The target is an acylphosphatase from Lentisphaerota.

Target sequence: MRKDNISFWGDKNMEVAYKVTIRGRVTGVGFRYSALDKAGEFKTIRGYVRNADYGEVEAWVQGDRKEVDMMLEWLKAGPCMARVDHFSFVEEKRDPSMTSFDII

Starting minibinder: DEDEVDEDDFNDLWYFLAIFAARMARRRGDRRRPPFARVRPGEAPPAAAAAETLRDVDDVLARSRLSGRQRRRLRRTGRRLRRAARRRFGQ

The two are predicted to dock like this:
Amino acid sequence: MRKDNISFWGDKNMEVAYKVTIRGRVTGVGFRYSALDKAGEFKTIRGYVRNADYGEVEAWVQGDRKEVDMMLEWLKAGPCMARVDHFSFVEEKRDPSMTSFDII
Amino acid sequence: DEDEVDEDDFNDLWYFLAIFAARMARRRGDRRRPPFARVRPGEAPPAAAAAETLRDVDDVLARSRLSGRQRRRLRRTGRRLRRAARRRFGQ
Repeated sequence: MRKDNISFWGDKNMEVAYKVTIRGRVTGVGFRYSALDKAGEFKTIRGYVRNADYGEVEAWVQGDRKEVDMMLEWLKAGPCMARVDHFSFVEEKRDPSMTSFDII
Repeated sequence: DEDEVDEDDFNDLWYFLAIFAARMARRRGDRRRPPFARVRPGEAPPAAAAAETLRDVDDVLARSRLSGRQRRRLRRTGRRLRRAARRRFGQ
């Protein structure tokens, strides 16, 4: 009988969460809707994207580490009409209430 | 208040629709310059370009990778934006 005990506890440790701050010409250029479309390419990405202030977008990106890394790479570039001047993120505790990725 | 669309939501939706439409046109081999190439970044789109883009919302939604939930959100926002565009552009 094959045992999968290592995958049982190891898989849970690979999910991560980040709160992301994006500043620049990033409001009014399709950023939130493009992020929503991009997040839909992934299986595990949950969280939100919102306009925090003029020229500032905040995102929560949570899921499998590999998918989160790819989503963060996309967010750093943004859609073609955006200009991301500052990009930072802080690791956060995974939030189980995040069941989808939405604009808020 | 809940039916109001601010300037950022209008521009966000318009730019997303224009970007998505350009990707679909490129897949068909159409490499014409996209409509947003003539709009300065961060500025409101011209009335004619906004009207043309909003007419294509249903086609964009049918061909997008958005989920059913995301499509419904975009349709609701698009209807609100069409109403706001009529008031703003005088149609």

All structures and binding outcomes here are computed predictions, with no measurements behind them.

## Design 1

Q: What does D12→R + I19→V, in the binder's first helix, do to the starting design?

A: It is predicted to bind worse, with no reliable placement on the target. Binder D12 had hydrogen-bonded to the backbone of target G28, V29 and G30 and paired with target R32, while I19 touched target C80. Arginine probably suits that loop poorly, but either replacement could be responsible.

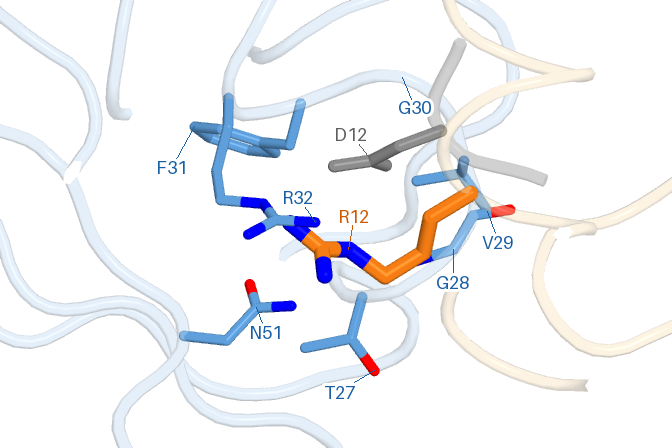
D12→R overlaid on the earlier pose near target T27 to R32, with the old side chain gray, the new one orange and target residues blue. In every panel, a dashed line is a polar contact in that particular model; the discussion ignores those that don't recur across predictions.

## Design 2

Q: How does R23→P, further along that helix, fare?

A: It ranks worse, and its pose is uncertain. Binder R23 had formed a salt bridge with target D37. Proline removes the charge and may also distort the helix.

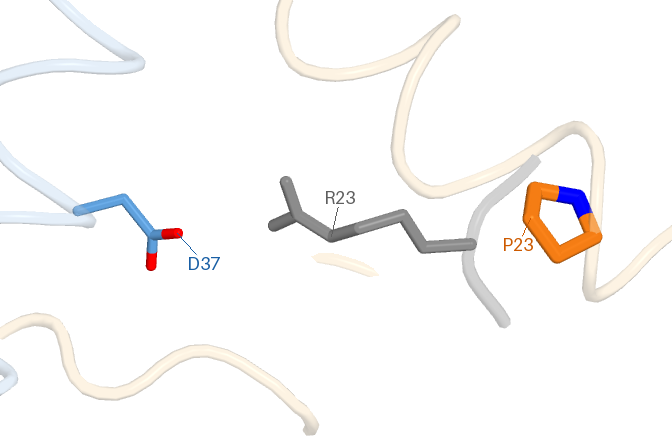
R23→P overlaid on the earlier pose, beside target D37.

## Design 3

Q: What about D12→T + P41→Y, which includes a binder loop position?

A: Computed binding goes down, and no dependable pose emerges. Threonine lacks the charge that paired D12 with target R32, and tyrosine replaces a proline resting against target R25 and M81. Their effects cannot be separated.

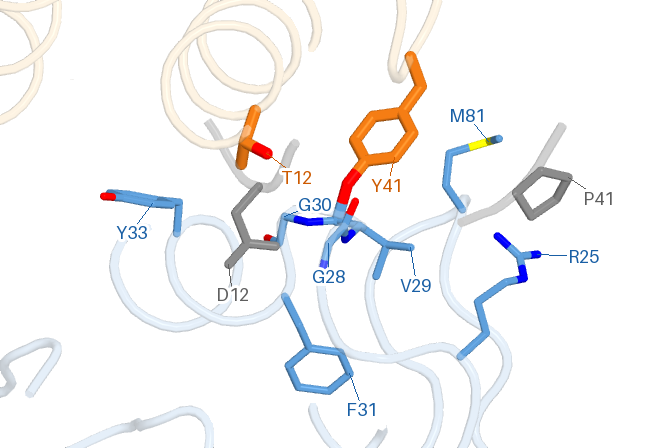
D12→T + P41→Y with target R25, G28 to F31, Y33 and M81.

## Design 4

Q: What follows from N11→D + L13→F in the first helix?

A: The pair is predicted to impair binding. Binder N11 had contacted target G28, and L13 had grazed target Y33. Without a trustworthy new pose, the cause stays open.

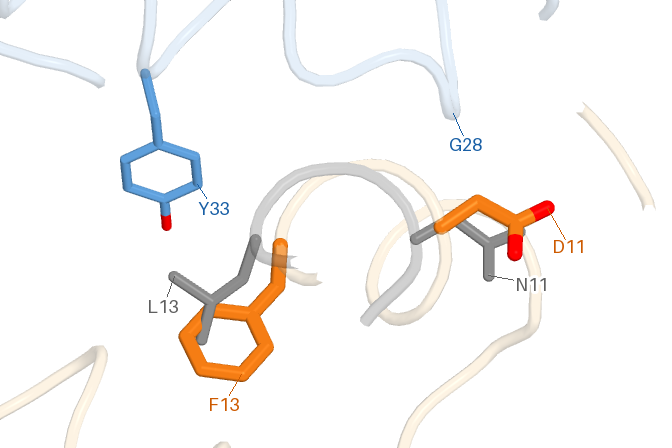
N11→D + L13→F with target G28 and Y33.

## Design 5

Q: How does the first helix respond to D9→W?

A: The design ranks worse and cannot be placed reliably. Tryptophan cannot reproduce the salt bridge from binder D9 to target R32, suggesting that an acid is useful here.

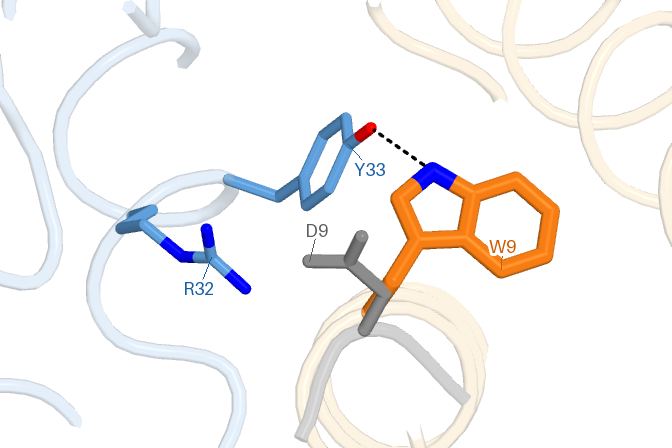
D9→W with target R32 and Y33.

## Design 6

Q: What happens with P41→R in the binder's loop?

A: Computed binding is about the same. The arginine gives up proline's contacts with target R25 and M81, while binder D8 gains one with target G28, possibly compensating. The starting design remains the parent, the best so far and the base for further replacements.

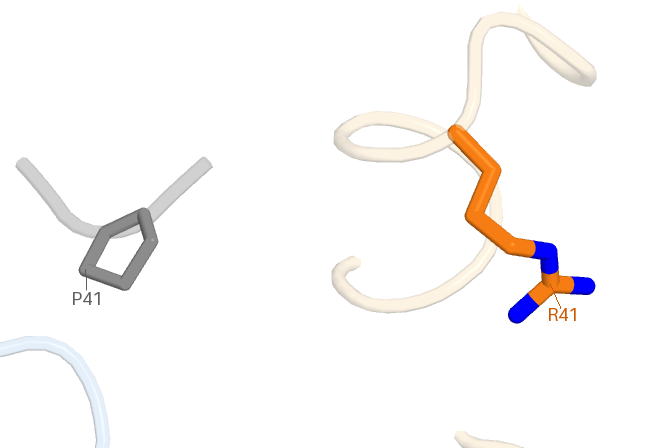
P41→R, with the old binder overlaid on the new pose and no target residue near enough to show.

## Design 7

Q: Where does D58→E + T77→V, in the second and third helices, lead?

A: It is predicted to bind better and becomes the parent. Binder position 58 has no lasting target contact either way. V77 settles against target Y33, which threonine only brushed, and binder R73 gains a salt bridge to target D37. Trading a hydroxyl for a methyl plausibly suits the aromatic ring, though neither replacement is tested alone.

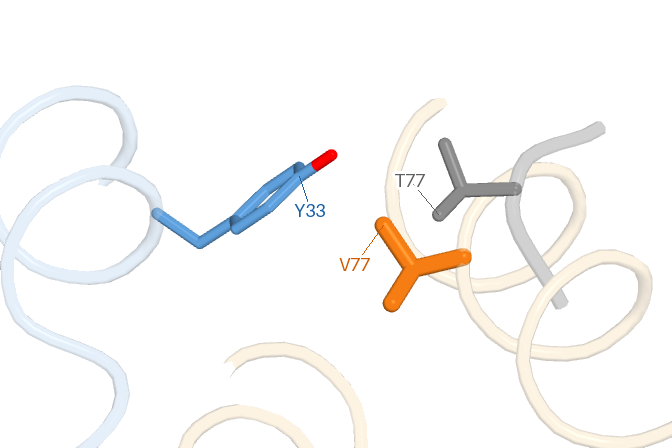
T77→V beside target Y33, with the old binder overlaid on the new pose.

## Design 8

Q: How does D1→A + D12→E compare with this parent?

A: It ranks about level and is not kept. Binder position 1, at the chain's tip, makes no stable contact. E12 retains the bridge to target R32 and the loop hydrogen bonds, extending them to the backbone of target F31 and R32. Alongside the arginine and threonine designs, this suggests that the carboxylate matters more than side-chain length.

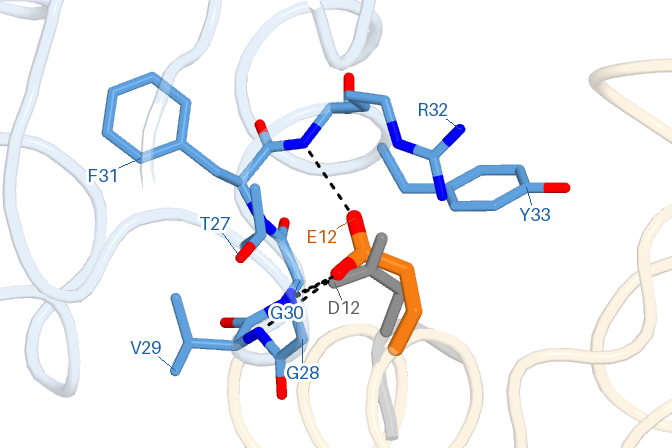
D12→E with target T27 to Y33.

## Design 9

Q: What is the effect of D1→S alone?

A: Predicted binding holds steady, so the parent stays. Neither side chain engages the target. The bridge from binder R23 to target D37 disappears without evident cost, hinting that R23→P suffered from more than lost charge.

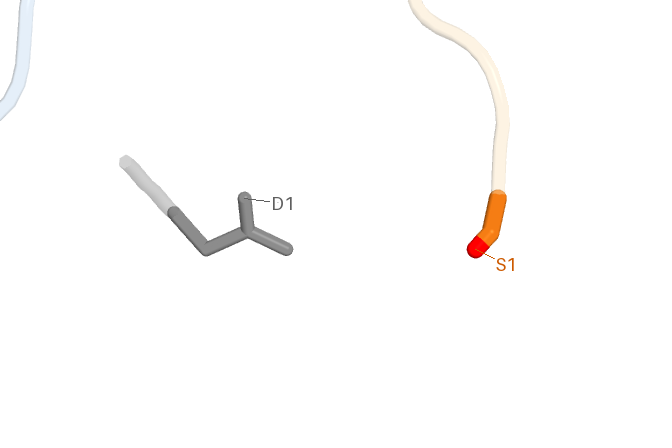
D1→S, with the old binder overlaid on the new pose and no target residue near enough to show.

## Design 10

Q: What does F36→R in the binder's loop do?

A: It is predicted to diminish binding. F36 had lain against target C80 and M81, whereas arginine finds no stable partner. Those sulfur-containing, largely nonpolar side chains probably favor an aromatic ring over a charge.

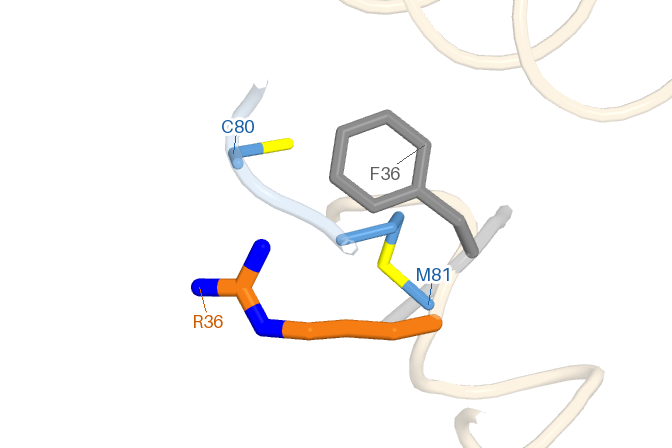
F36→R with target C80 and M81.

## Design 11

Q: How does E2→D + Y15→L, at the binder's tip and in its first helix, turn out?

A: It ranks far worse, with no convincing pose. Binder E2 had no steady partner, but Y15 had packed against target V29 and M81. Losing that ring is the likelier cause, although the pair does not isolate it.

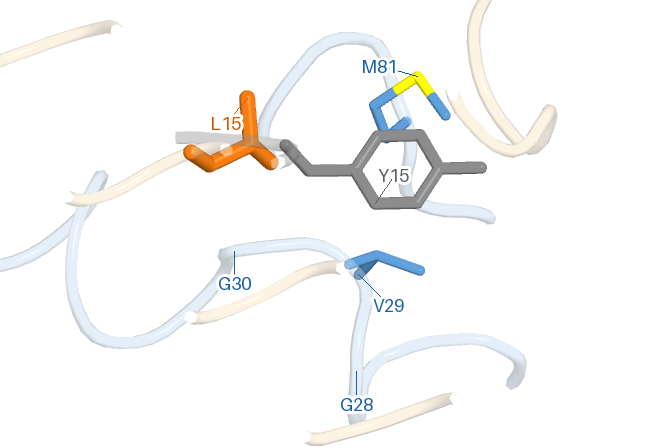
Y15→L with target G28, V29, G30 and M81.

## Design 12

Q: And F16→L, one position along?

A: Computed binding goes down sharply, and the placement becomes uncertain. Binder F16 had spanned Y33, S34 and D37 on a target helix. Leucine is also hydrophobic, so the ring's size and flat shape appear to matter.

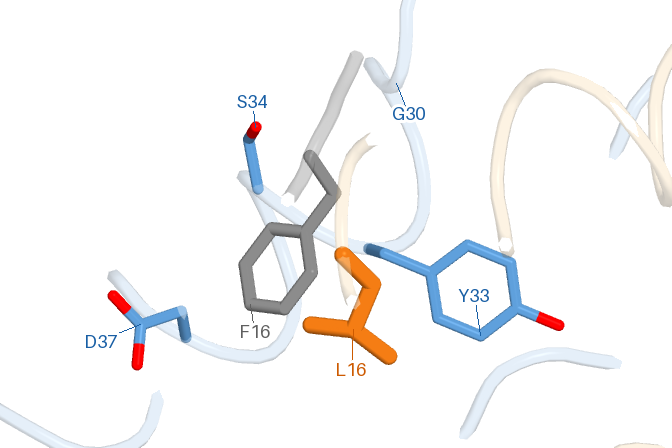
F16→L with target G30, Y33, S34 and D37.

## Design 13

Q: What comes of L13→M in the same helix?

A: It is predicted to boost binding greatly and is carried forward. Both the parent's leucine and the new methionine contact target Y33, and binder R73 now also packs against target D37. Flexible methionine may fit the ring more closely, but the contacts hardly explain so large a gain.

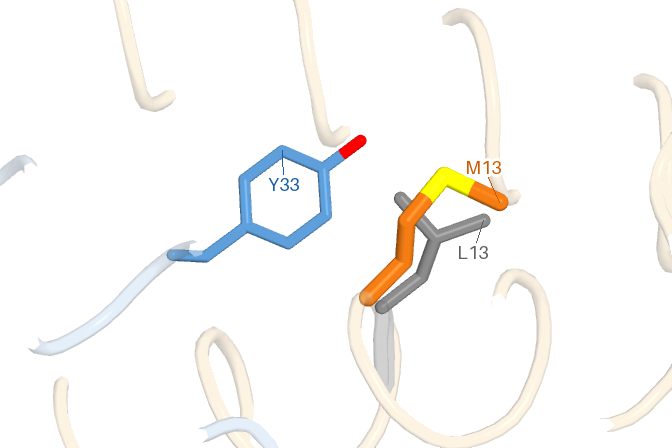
L13→M with target Y33.

## Design 14

Q: What does the charge reversal R69→D do in the third helix?

A: The ranking is essentially unchanged, and the parent keeps R69. Aspartate loses arginine's contact with target G40, which seems to contribute little in this parent.

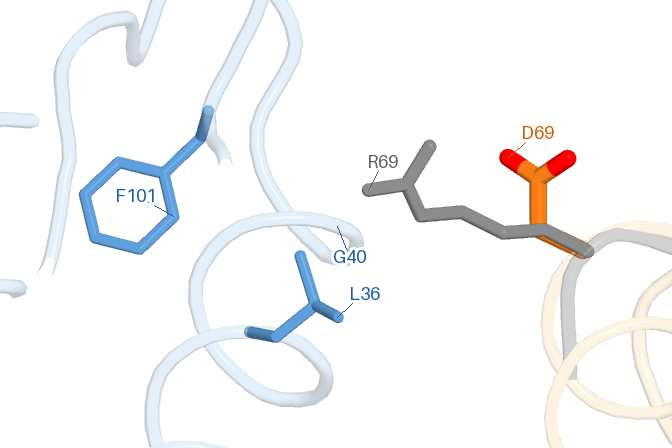
R69→D with target L36, G40 and F101.

## Design 15

Q: How does the binder's loop take P41→E?

A: The design is predicted to bind far worse. Glutamate forms a salt bridge with target R25 in place of proline's packing against target R25 and M81. Arginine lost that packing without penalty in an earlier parent, so the contacts alone do not explain the drop.

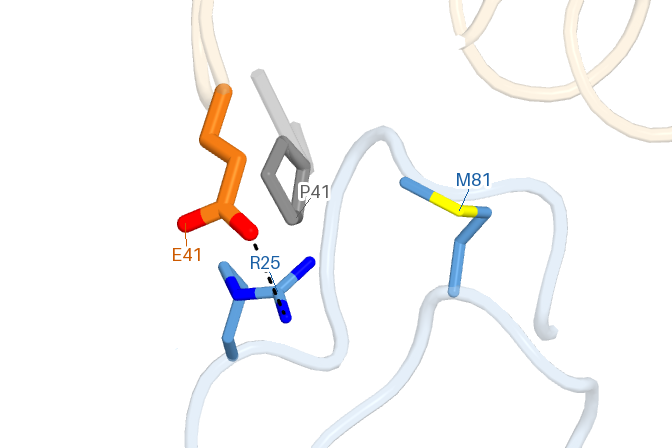
P41→E with target R25 and M81.

## Design 16

Q: What happens when F36→R is repeated in the parent carrying M13?

A: This time it ranks far worse. Contact with target C80 and M81 again vanishes, supporting the inference that this patch prefers a nonpolar partner.

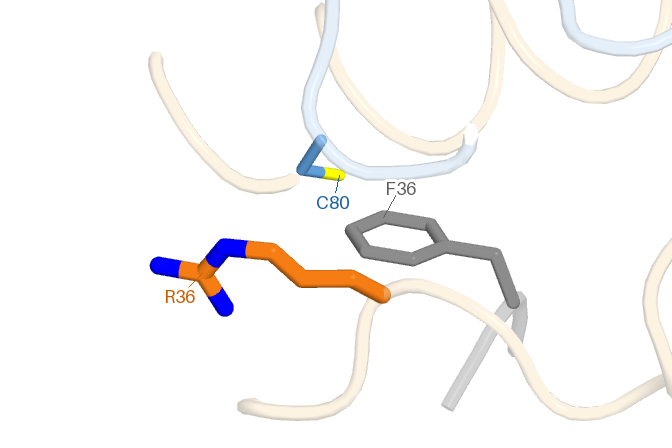
F36→R near target C80, with the old binder overlaid on the new pose.

## Design 17

Q: What does R73→L do in the third helix?

A: It is predicted to improve binding greatly and is kept. R73 had packed against target L36 and D37 and formed a salt bridge with the latter. Leucine retains only the D37 packing, while binder R69 gains a salt bridge to D37 and a hydrogen bond to its backbone. The gain may come from this division of labor, with leucine supplying shape and R69 charge.

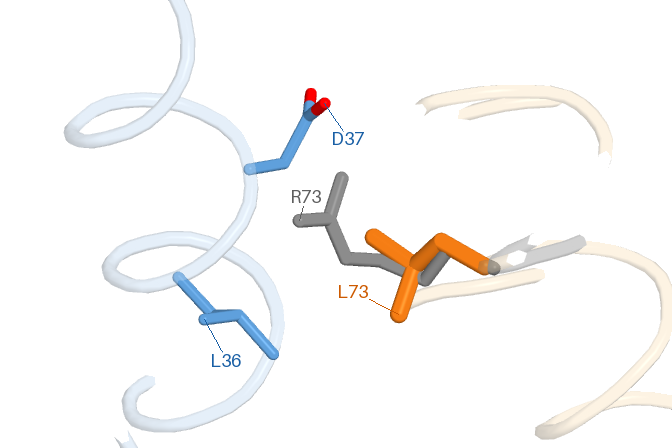
R73→L with target L36 and D37.

## What the predictions favor

The best design carries L13→M + D58→E + R73→L + T77→V. It ranks far better than the start and has a confidently predicted interface.

Final sequence: DEDEVDEDDFNDMWYFLAIFAARMARRRGDRRRPPFARVRPGEAPPAAAAAETLRDVEDVLARSRLSGRQRRLLRRVGRRLRRAARRRFGQ

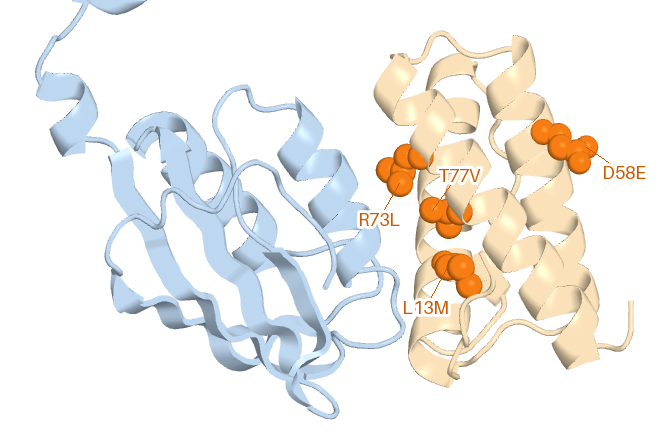
The final complex, with the target pale blue, the binder pale orange and side chains that differ from the start as orange spheres.

At the target's G28 to G30 loop and neighboring R32, the predictions favor acids: aspartate or glutamate at binder position 12 to accept backbone hydrogen bonds, and D9 for a further salt bridge.

They also favor aromatic and nonpolar packing. Binder F16, M13 and V77 gather around target Y33, while binder Y15, I19, F36 and P41 cover the surface around target V29, C80 and M81. At target D37, the preferred arrangement has binder L73 packing, with R69 and R23 supplying positive charge.

The predictions argue against removing the acids at binder positions 9 and 12, shrinking F16 or probably Y15 to leucine, and placing proline at 23, arginine at 36 or glutamate at 41. That glutamate also shows that a new salt bridge is not enough to raise predicted binding.